A helix-borne tryptophan, with a tyrosine and leucines nearby, marks the site considered here on a TIGR02444 family protein from Sphingomonadales. The binder is a nanobody of 120 residues, numbered sequentially along its chain. Every structure and binding outcome described below comes from computation, and none has been measured.

Target sequence: MTVARLSREACSLWQFSLAVYEQPQVPPACLMLQDCYGVDVNLLLYAGWRAWRGDALSDAGCVSALRRSDIWRQELVFPLRALRRRAGDLARENPGFAQAYAAVKSCELELEKQQQAMLADGWVHDQGAEADIATTLQVFAASMGIIEEGEVKPALATITAAMESIAR

Starting nanobody: QVQLQESGGGLVQAGGSLRLSCAASGSTFSELIMGWYRQAPGKQRELLASISDRGGTWYADSVKDRFTISRDNAKNTVYLQINSLKPEDTAVYYCNSAEQSGFSEGQSYWGQGTQVTVSS

Here is the predicted structure of the unmutated complex.
Amino acid sequence: MTVARLSREACSLWQFSLAVYEQPQVPPACLMLQDCYGVDVNLLLYAGWRAWRGDALSDAGCVSALRRSDIWRQELVFPLRALRRRAGDLARENPGFAQAYAAVKSCELELEKQQQAMLADGWVHDQGAEADIATTLQVFAASMGIIEEGEVKPALATITAAMESIAR
Amino acid sequence: QVQLQESGGGLVQAGGSLRLSCAASGSTFSELIMGWYRQAPGKQRELLASISDRGGTWYADSVKDRFTISRDNAKNTVYLQINSLKPEDTAVYYCNSAEQSGFSEGQSYWGQGTQVTVSS
């Protein structure tokens, strides 16, 4: 237990997220949750990473994280995503916009890295506790009021299995 | 925008096979993560198989010995071979693509679906 906890603490949120996302079932499940149910994927990854480390968010921690994420999304993520999608449409019609589209995508990636860095550095204060990944992600979805929506539970189960595979 | 069009569904006897196809347009297909879902009446959509832009595959436990996902980048097409069909495989089968740029910058696209009906 102690040795496994130390090994898992050495893996950063970003490294964990990359390893989870390399599994082909993960991006579609996460994007469905994002696009259909408004899930902040970086916050979902953070919640799973905390549980994976043995330091899971509490119910209150999930609520706090959602509030902070909402401000970040409203002020930065949503405007930039809207711009990226419009720039993508322009680039598909006119190759002269290809570099502008790539630059906007790079900017989104930098915001994503910064959000994860802030989360990992205690942006959401919470004491943490032992809980499994499945329970933590279900509490997270329940805090958003979406746990009973059709595809949410199967998507969380898919993502949970992918996260559990990282340590094994 | 990515547009997806499924084909290959139909009526088949139990124990039979079908090959579903999904043609993609409007984006660079080789960069897409492609997947197949199904939805039976009154049930939730179920992810069955996924194939990454690099060719890695994943299958749900319920189908991993009977279904095979593959892709042909020259034809911008993903396939689902569905073998040893059972009546409980009756559903609408949907093609899905994910354009990934980071964890939250991607976009998901869906086809209209193709009906598969397995008679006993």
């Amino acid at each position: 237990m102690t040795v496994a906890r130390l090994s898992r603490e050495a893996c950063s949120l970003w490294q964990f997220s990359l390893a989870v996302y390399e599994q082909p079932q993960v991006p579609p499940a996460c994007l469905m949750l994002q696009d259909c149910y408004g899930v902040d994927v970086n916050l979902l990854l953070y919640a799973g990473w905390r549980a994976w480390r043995g330091d899971a968010l509490s119910d209150a921690g999930c609520v706090s994280a959602l509030r902070r994420s909402d401000i970040w999304r409203q002020e930065l993520v949503f405007p930039l995503r809207a711009l990226r999608r419009r720039a993508g449409d322009l680039a598909r019609e006119n190759p002269g916009f290809a570099q502008a589209y790539a630059a906007v995508k790079s900017c989104e990636l930098e915001l994503e890295k910064q959000q994860q860095a802030m989360l990992a550095d205690g942006w959401v204060h919470d004491q943490g506790a032992e809980a499994d990944i499945a329970t933590t992600l279900q509490v997270f979805a329940a805090s958003m009021g979406i746990i009973e929506e059709g595809e949410v539970k199967p998507a969380l189960a898919t993502i949970t299995a992918a996260m559990e595979s990282i340590a094994r | 925008q990515v547009q997806l069009q499924e084909s290959g569904g139909g009526l088949v006897q139990a124990g039979g096979s079908l090959r579903l196809s999904c043609a993609a347009s409007g984006s660079t297909f080789s960069e897409l993560i492609m997947g197949w879902y199904r939805q039976a009446p009154g049930k939730q959509r179920e992810l069955l198989a996924s194939i990454s832009d690099r060719g890695g595959t994943w299958y749900a436990d319920s189908v991993k010995d009977r279904f095979t996902i593959s892709r042909d980048n020259a034809k911008n097409t993903v396939y689902l071979q569905i073998n040893s069909l059972k009546p409980e495989d009756t559903a609408v089968y949907y093609c899905n693509s994910a354009e990934q740029s980071g964890f939250s910058e991607g976009q998901s696209y869906w086809g209209q679906g193709t009906q598969v009906t397995v008679s006993s």

The tryptophan is the target's W14, part of a pocket that holds F103 of the nanobody's CDR3. Nearby, CDR2 rests on the target's P24 and Q25. Each design is compared with the parent, the best sequence so far. Substitutions always belong to the nanobody, and the residues they contact to the target.

The first design is Q100R+S101I+G102N, in CDR3. Q100 packs on the target's Y21 and P27, while S101 and G102 only graze L109 and its surroundings. Predicted binding is reduced. R100 trades its packing for a hydrogen bond to the Y21 backbone, I101 finds no steady partner, and N102 presses on L109 and E112. The lost packing or crowding at the former glycine may be responsible.

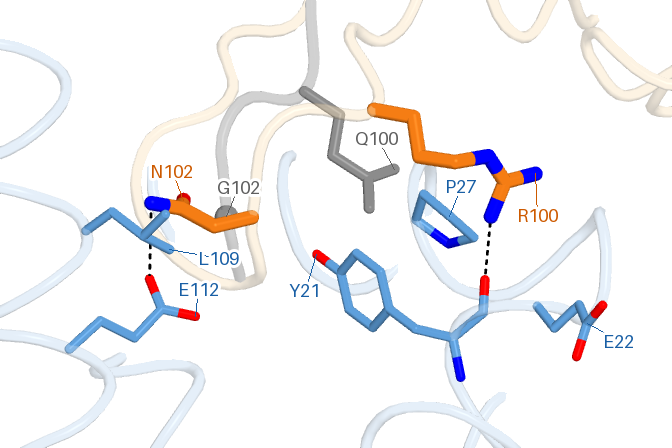
G102N and Q100R near the target's Y21, P27, L109 and E112, with old side chains gray, new ones orange and target residues blue. Only one of the repeated predictions is pictured each time, with dashes for its possible hydrogen bonds; the description keeps to bonds found in a majority of the models.

In W58N+S104N+E105T, the CDR2 tryptophan that covers P24 and Q25 is replaced along with two CDR3 residues. S104 hydrogen-bonds to Q34, N42, R81 and E112, and E105 binds R84 through its backbone. The predicted loss is large. No reliable pose emerges, so contacts cannot explain it, although removing an aromatic contact while disturbing a polar network is plausibly costly.

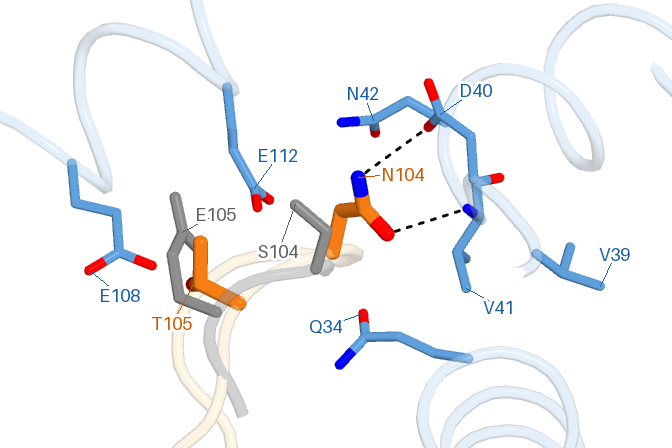
S104N and E105T, shown with the target's Q34, N42, E108 and E112.

S101E+F103L+E105Y alters the pocket residue, F103, which packs on W14, S17, L18, Y21, L45, E112 and Q116. S101 has little contact, and E105 lies against E108. The combination reduces predicted binding. E101 reaches K105, and Y105 lies on a different surface, at Y21, P27 and L31. L103 keeps its backbone hydrogen bonds but loses L18, L45 and Q116, suggesting that leucine underfills the pocket.

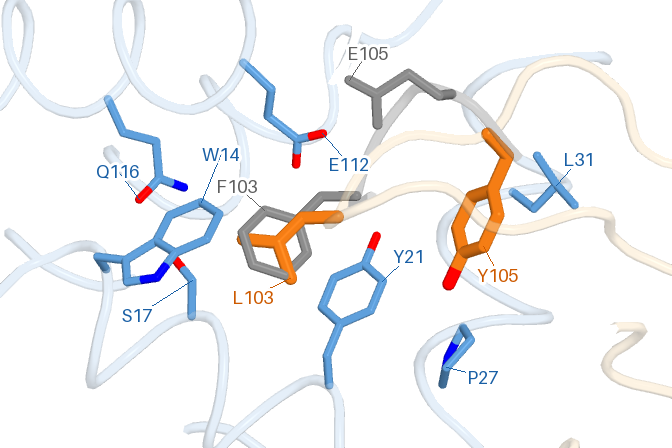
F103L and E105Y among the target's W14, Y21, P27, L31 and Q116.

G56T+F103V+S104D changes a CDR2 glycine that skims P24, the pocket phenylalanine and the hydrogen-bonding serine beside it. A predicted loss follows. T56 gains packing on P24, but V103 packs only on W14 and Y21, and D104 gives up most of the serine's bonds while placing a negative charge near D40 and E112. Both poor filling and repulsion are likely contributors.

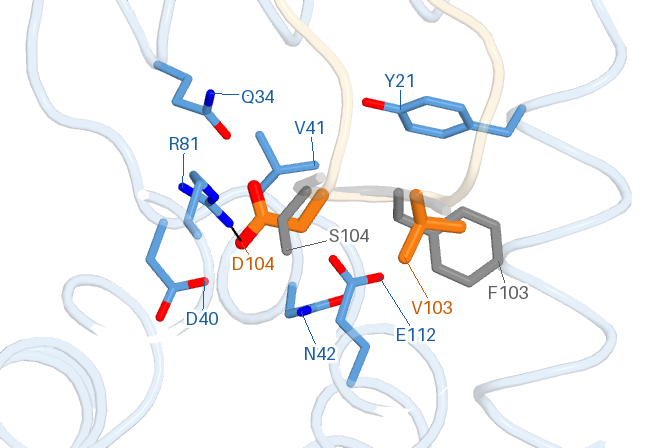
F103V and S104D beside the target's Y21, D40, N42 and E112.

E105G removes a CDR3 side chain that packs on the target's E108 and sits close to the similarly charged E112. Predicted binding is greatly improved, and this design becomes the parent. The backbone bond to R84 survives, while the nanobody's S104 gains a side-chain bond to R81 and its G106 a backbone bond to R85. Glycine probably both relieves repulsion and lets the loop settle against the arginines.

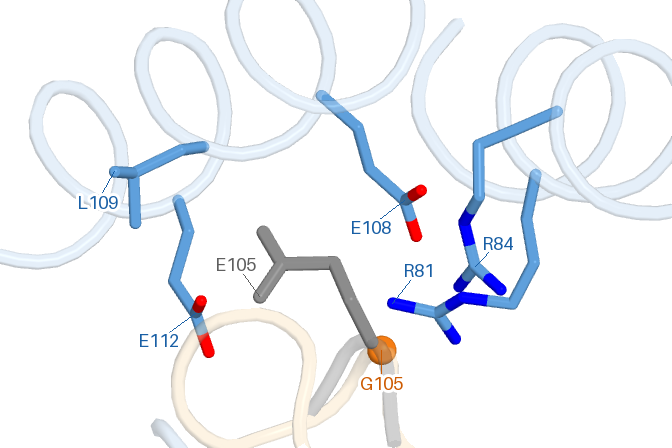
E105G with the target's R81, R84, E108 and E112.

G106V adds a branched side chain at the next position, where the glycine backbone binds R85. The result is a large predicted loss. V106 packs on L31, but the R85 bond disappears, as does the packing of the nanobody's S50 on P24 and Q100 on P27. The loop seems to need a conformation or closeness of approach that valine cannot provide.

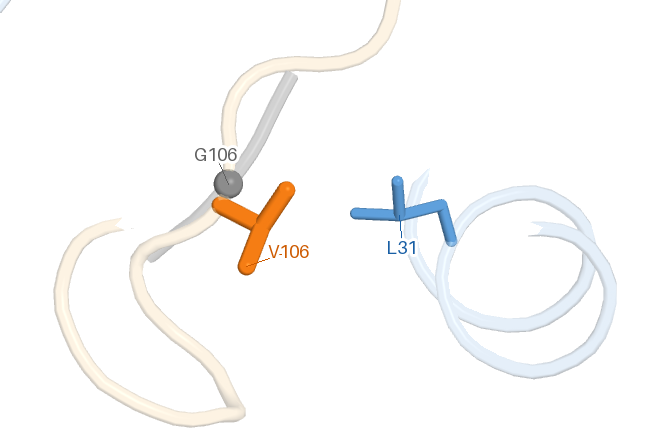
G106V next to the target's L31.

S52R lengthens a CDR2 residue that only brushes P24. Predicted binding is essentially unchanged, and the parent is retained. R52 packs on P24 and hydrogen-bonds to the Y21 backbone, while the nanobody's Q100 moves from P27 to Y21. The new contacts may merely offset the cost of ordering a long, flexible side chain.

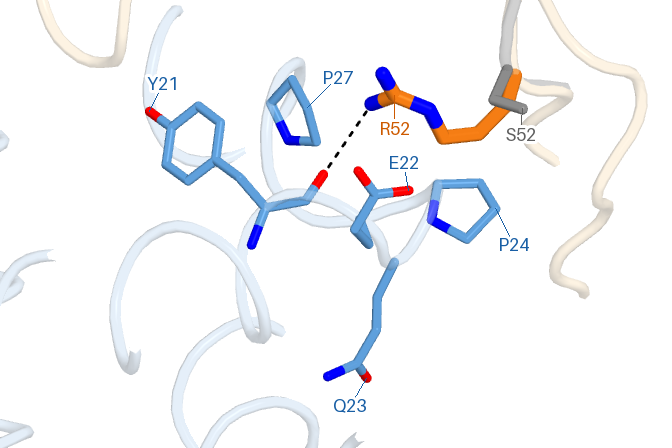
S52R alongside the target's Y21, E22 and P24.

W58F+S101N+S108L involves the aromatic residue on P24 and Q25, a serine loosely near K105 and E108, and a CDR3 serine on L31. Together they give a predicted gain and are carried forward. F58 keeps the tryptophan's partners, N101 hydrogen-bonds to the K105 backbone and to E108, and L108 spreads across P28, L31 and M32. Both the polar bonds and the wider hydrophobic coverage could help, and their shares cannot be separated.

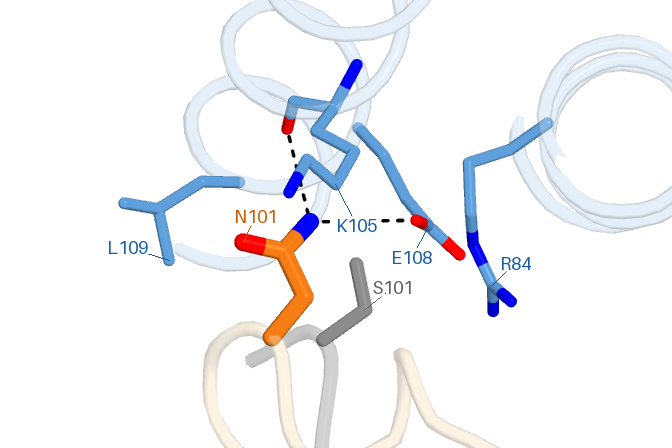
S101N near the target's R84, K105, E108 and L109.

D53Y+F58W+N101L changes a CDR2 aspartate with no steady contact, the phenylalanine on P24 and Q25, and the asparagine bonded to K105 and E108. Predicted binding stays about level, so the parent stands. Y53 makes no lasting contact either, W58 packs on Q25, and L101 lies against R84, K105 and E108. Packing may be able to replace hydrogen bonding at position 101, though bonds regained by the nanobody's S50 and S104 could also compensate.

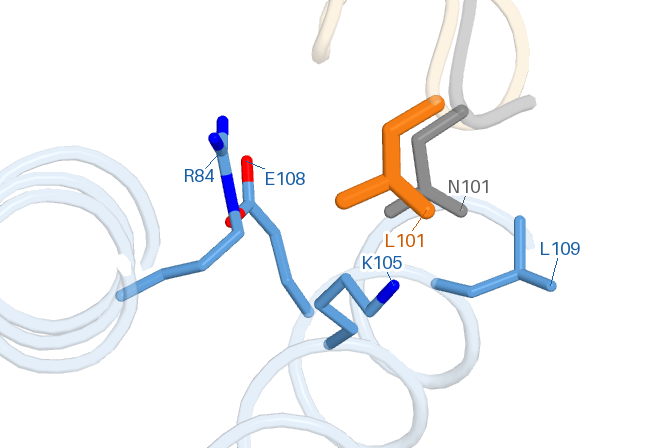
N101L against the target's R84, K105 and E108.

N96R+F103Y+Y109V adds a hydroxyl to the pocket ring and replaces two CDR3 residues that lightly touch P28 and R92, respectively. Predicted binding is sharply reduced. R96 forms a salt bridge with D35, Y103 hydrogen-bonds to the L18 backbone but loses its backbone bond to Y21, and V109 has no steady partner. The whole nanobody shifts, giving up framework contacts with G150 and E151. The new bonds may be achievable only in a poorer overall pose.

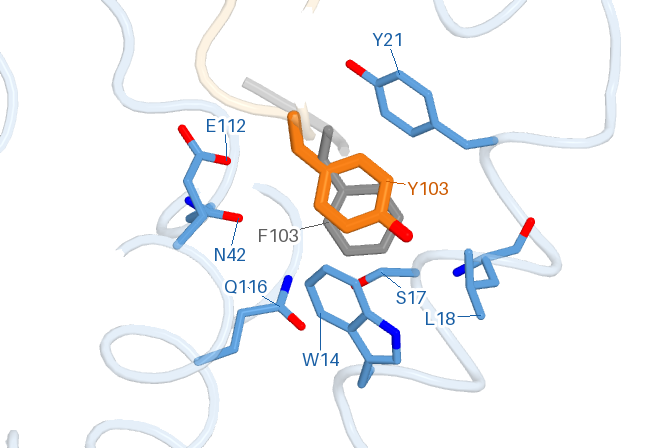
F103Y within the target's W14, S17, L18 and Y21.

S52Y+T57I+F103W enlarges the pocket residue and two CDR2 residues, of which S52 packs on P24 and T57 scarcely reaches it. There is a predicted loss. Y52 spreads over E22, Q23 and P24 and bonds to the Y21 backbone, I57 remains marginal, and W103 keeps the phenylalanine's contacts except Q116. The contacts offer little explanation, although the larger indole may fit less comfortably.

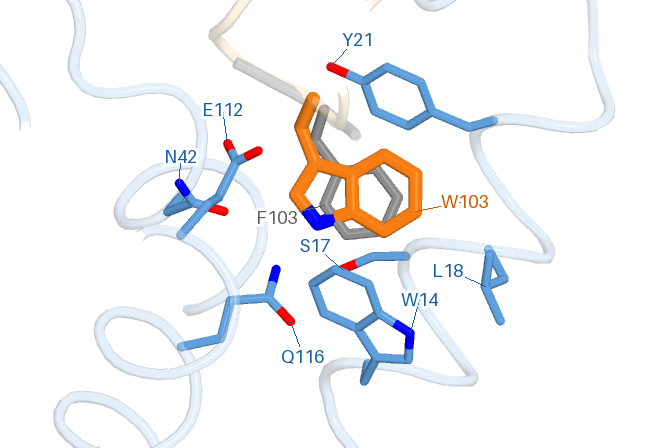
F103W surrounded by the target's W14, L18, Y21 and Q116.

Q107E places a charge on a CDR3 residue that packs on R85. Predicted binding shows no appreciable change, and the substitution is not kept. E107 forms a salt bridge with R85, while the nanobody's N101 loses its bond to E108. Salt bridges at a protein surface often return little more than the cost of displacing water, which may apply here.

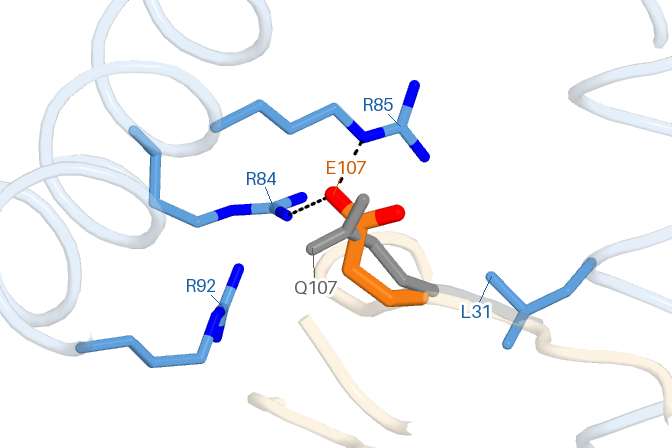
Q107E near the target's R84, R85 and R92.

F58N+G105S+G106K replaces the ring on P24 and Q25 and both CDR3 glycines, with G105 just touching R84, E108 and E112, and G106 bonded to R85. A large predicted loss results. The pose shifts, with N58 now on A29 and framework contacts to G150 and E151 lost. S105 hydrogen-bonds to R84 and E108, but K106 brings a positive charge near R85. As with valine, a side chain at 106 meets L31 and may push the loop out of place.

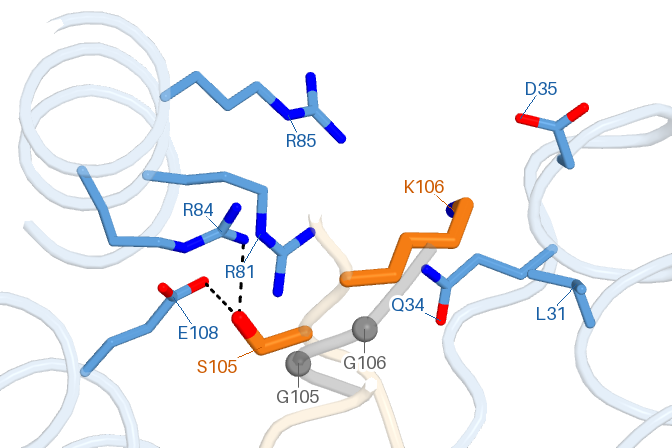
G106K and G105S with the target's L31, D35, R84, R85 and E108.

S52N+Q100T+L108I makes modest changes to residues that pack, respectively, on P24, on P27, and across P28, L31 and M32. Predicted binding is improved, making this the new parent. All of that packing persists, N52 adds a hydrogen bond to the E22 backbone, and the nanobody's G106 gains one to R84. The added bonds may account for the gain, or the β-branched threonine and isoleucine may steady CDR3.

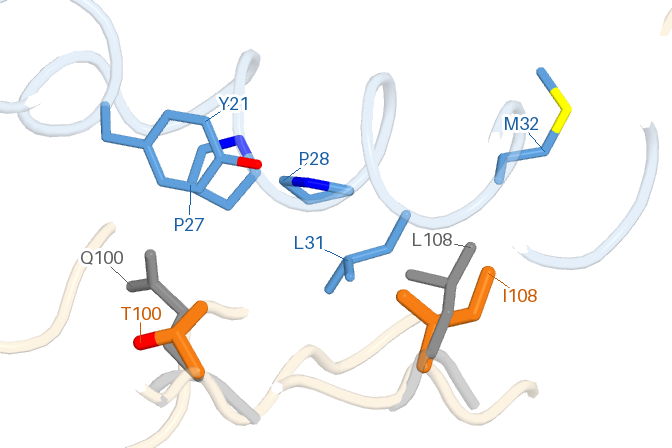
L108I and Q100T against the target's P27, P28, L31 and M32.

N52Q+E99M+F103W changes the asparagine bonded to E22, a CDR3 glutamate that now forms a salt bridge with R92, and the pocket phenylalanine. Predicted binding is strongly reduced. Q52 preserves the asparagine's contacts, and W103 again misses Q116. M99 cannot form the salt bridge, and the nanobody's Y109 also loses its hydrogen bond to R92. Release of that arginine probably adds to any cost of the indole.

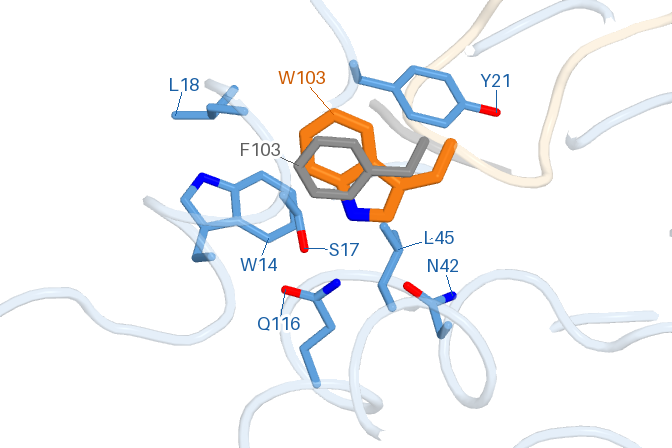
F103W amid the target's W14, L18, Y21, L45 and Q116.

S50R+E99D+G102L acts on a CDR2 serine against P24, the glutamate paired with R92, and a glycine in slight contact with Y21, L109 and E112. The predicted loss is large. R50 extends over P24, Q25 and P28, and L102 packs on L109, but D99 has no steady contact and the framework salt bridge from R45 to the target's E151 breaks. Aspartate may be too short to reach R92, and the added bulk may unseat the nanobody.

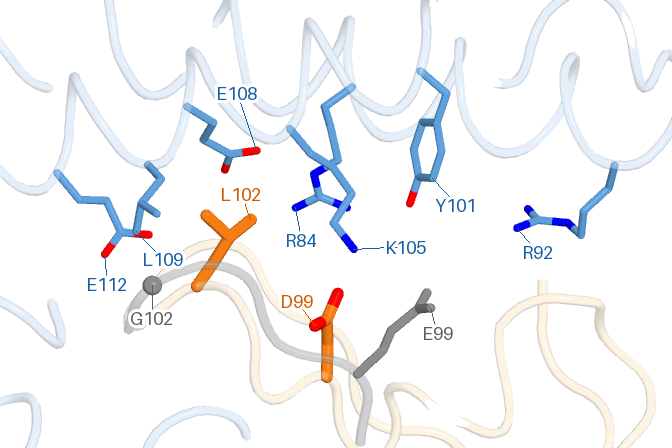
G102L and E99D shown with the target's R92, L109 and E112.

S104D+G105R+Q107D introduces charges where S104 bonds to Q34 and E112, G105 lies lightly against R84, E108 and E112, and Q107 packs on R85. This greatly reduces predicted binding. R105 pairs with E112 and D107 with R84 and R85, yet D104 again sits near the acidic D40. The nanobody also loses the bonds from E99 to R92 and G106 to R84, and the packing of I108 on M32. The new salt bridges apparently cannot make up for a disturbed loop.

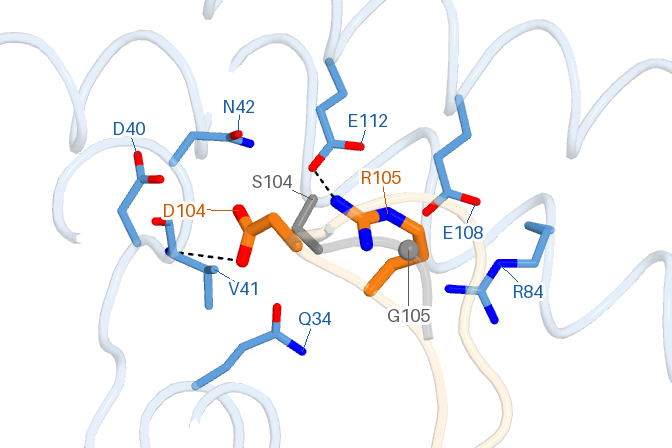
S104D and G105R among the target's D40, R84, E108 and E112.

The best design overall is the one produced by S52N+Q100T+L108I. Relative to the start it carries S52N+W58F+Q100T+S101N+E105G+S108I, with a large predicted gain and a confidently modelled interface.

Final nanobody: QVQLQESGGGLVQAGGSLRLSCAASGSTFSELIMGWYRQAPGKQRELLASINDRGGTFYADSVKDRFTISRDNAKNTVYLQINSLKPEDTAVYYCNSAETNGFSGGQIYWGQGTQVTVSS

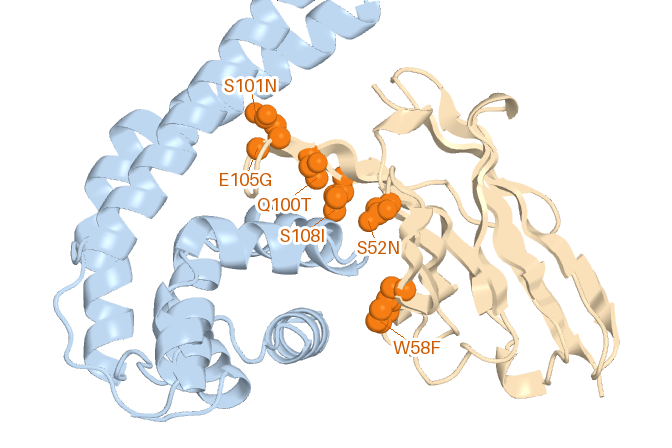
The whole final complex, with the target pale blue, the nanobody pale orange and side chains that differ from the start as orange spheres.

For this target, the predictions favor a CDR3 that places phenylalanine at 103 in the pocket formed by W14, L18, Y21 and L45. Every design with leucine, valine, tyrosine or tryptophan there fares worse, although each carries other substitutions. Around this anchor they favor small residues: glycine at 102, serine at 104 to bond with the target's Q34 and E112, and glycines at 105 and 106 that let the backbone approach R84 and R85. The evidence is most direct for the latter pair, each of which is tested alone.

Further out, the favored nanobody has isoleucine or leucine at 108 over the target's P28, L31 and M32, threonine at 100 on P27, glutamate at 99 to reach R92, and an aromatic residue at 58 by P24 and Q25. Asparagine suits 52 and 101, though both positions appear tolerant, and framework Q44 and R45 hold the target's G150 and E151. The features to avoid are acidic side chains at 104 or 105, bulk at 102 or 106, and new salt bridges gained at the expense of the loop's fit.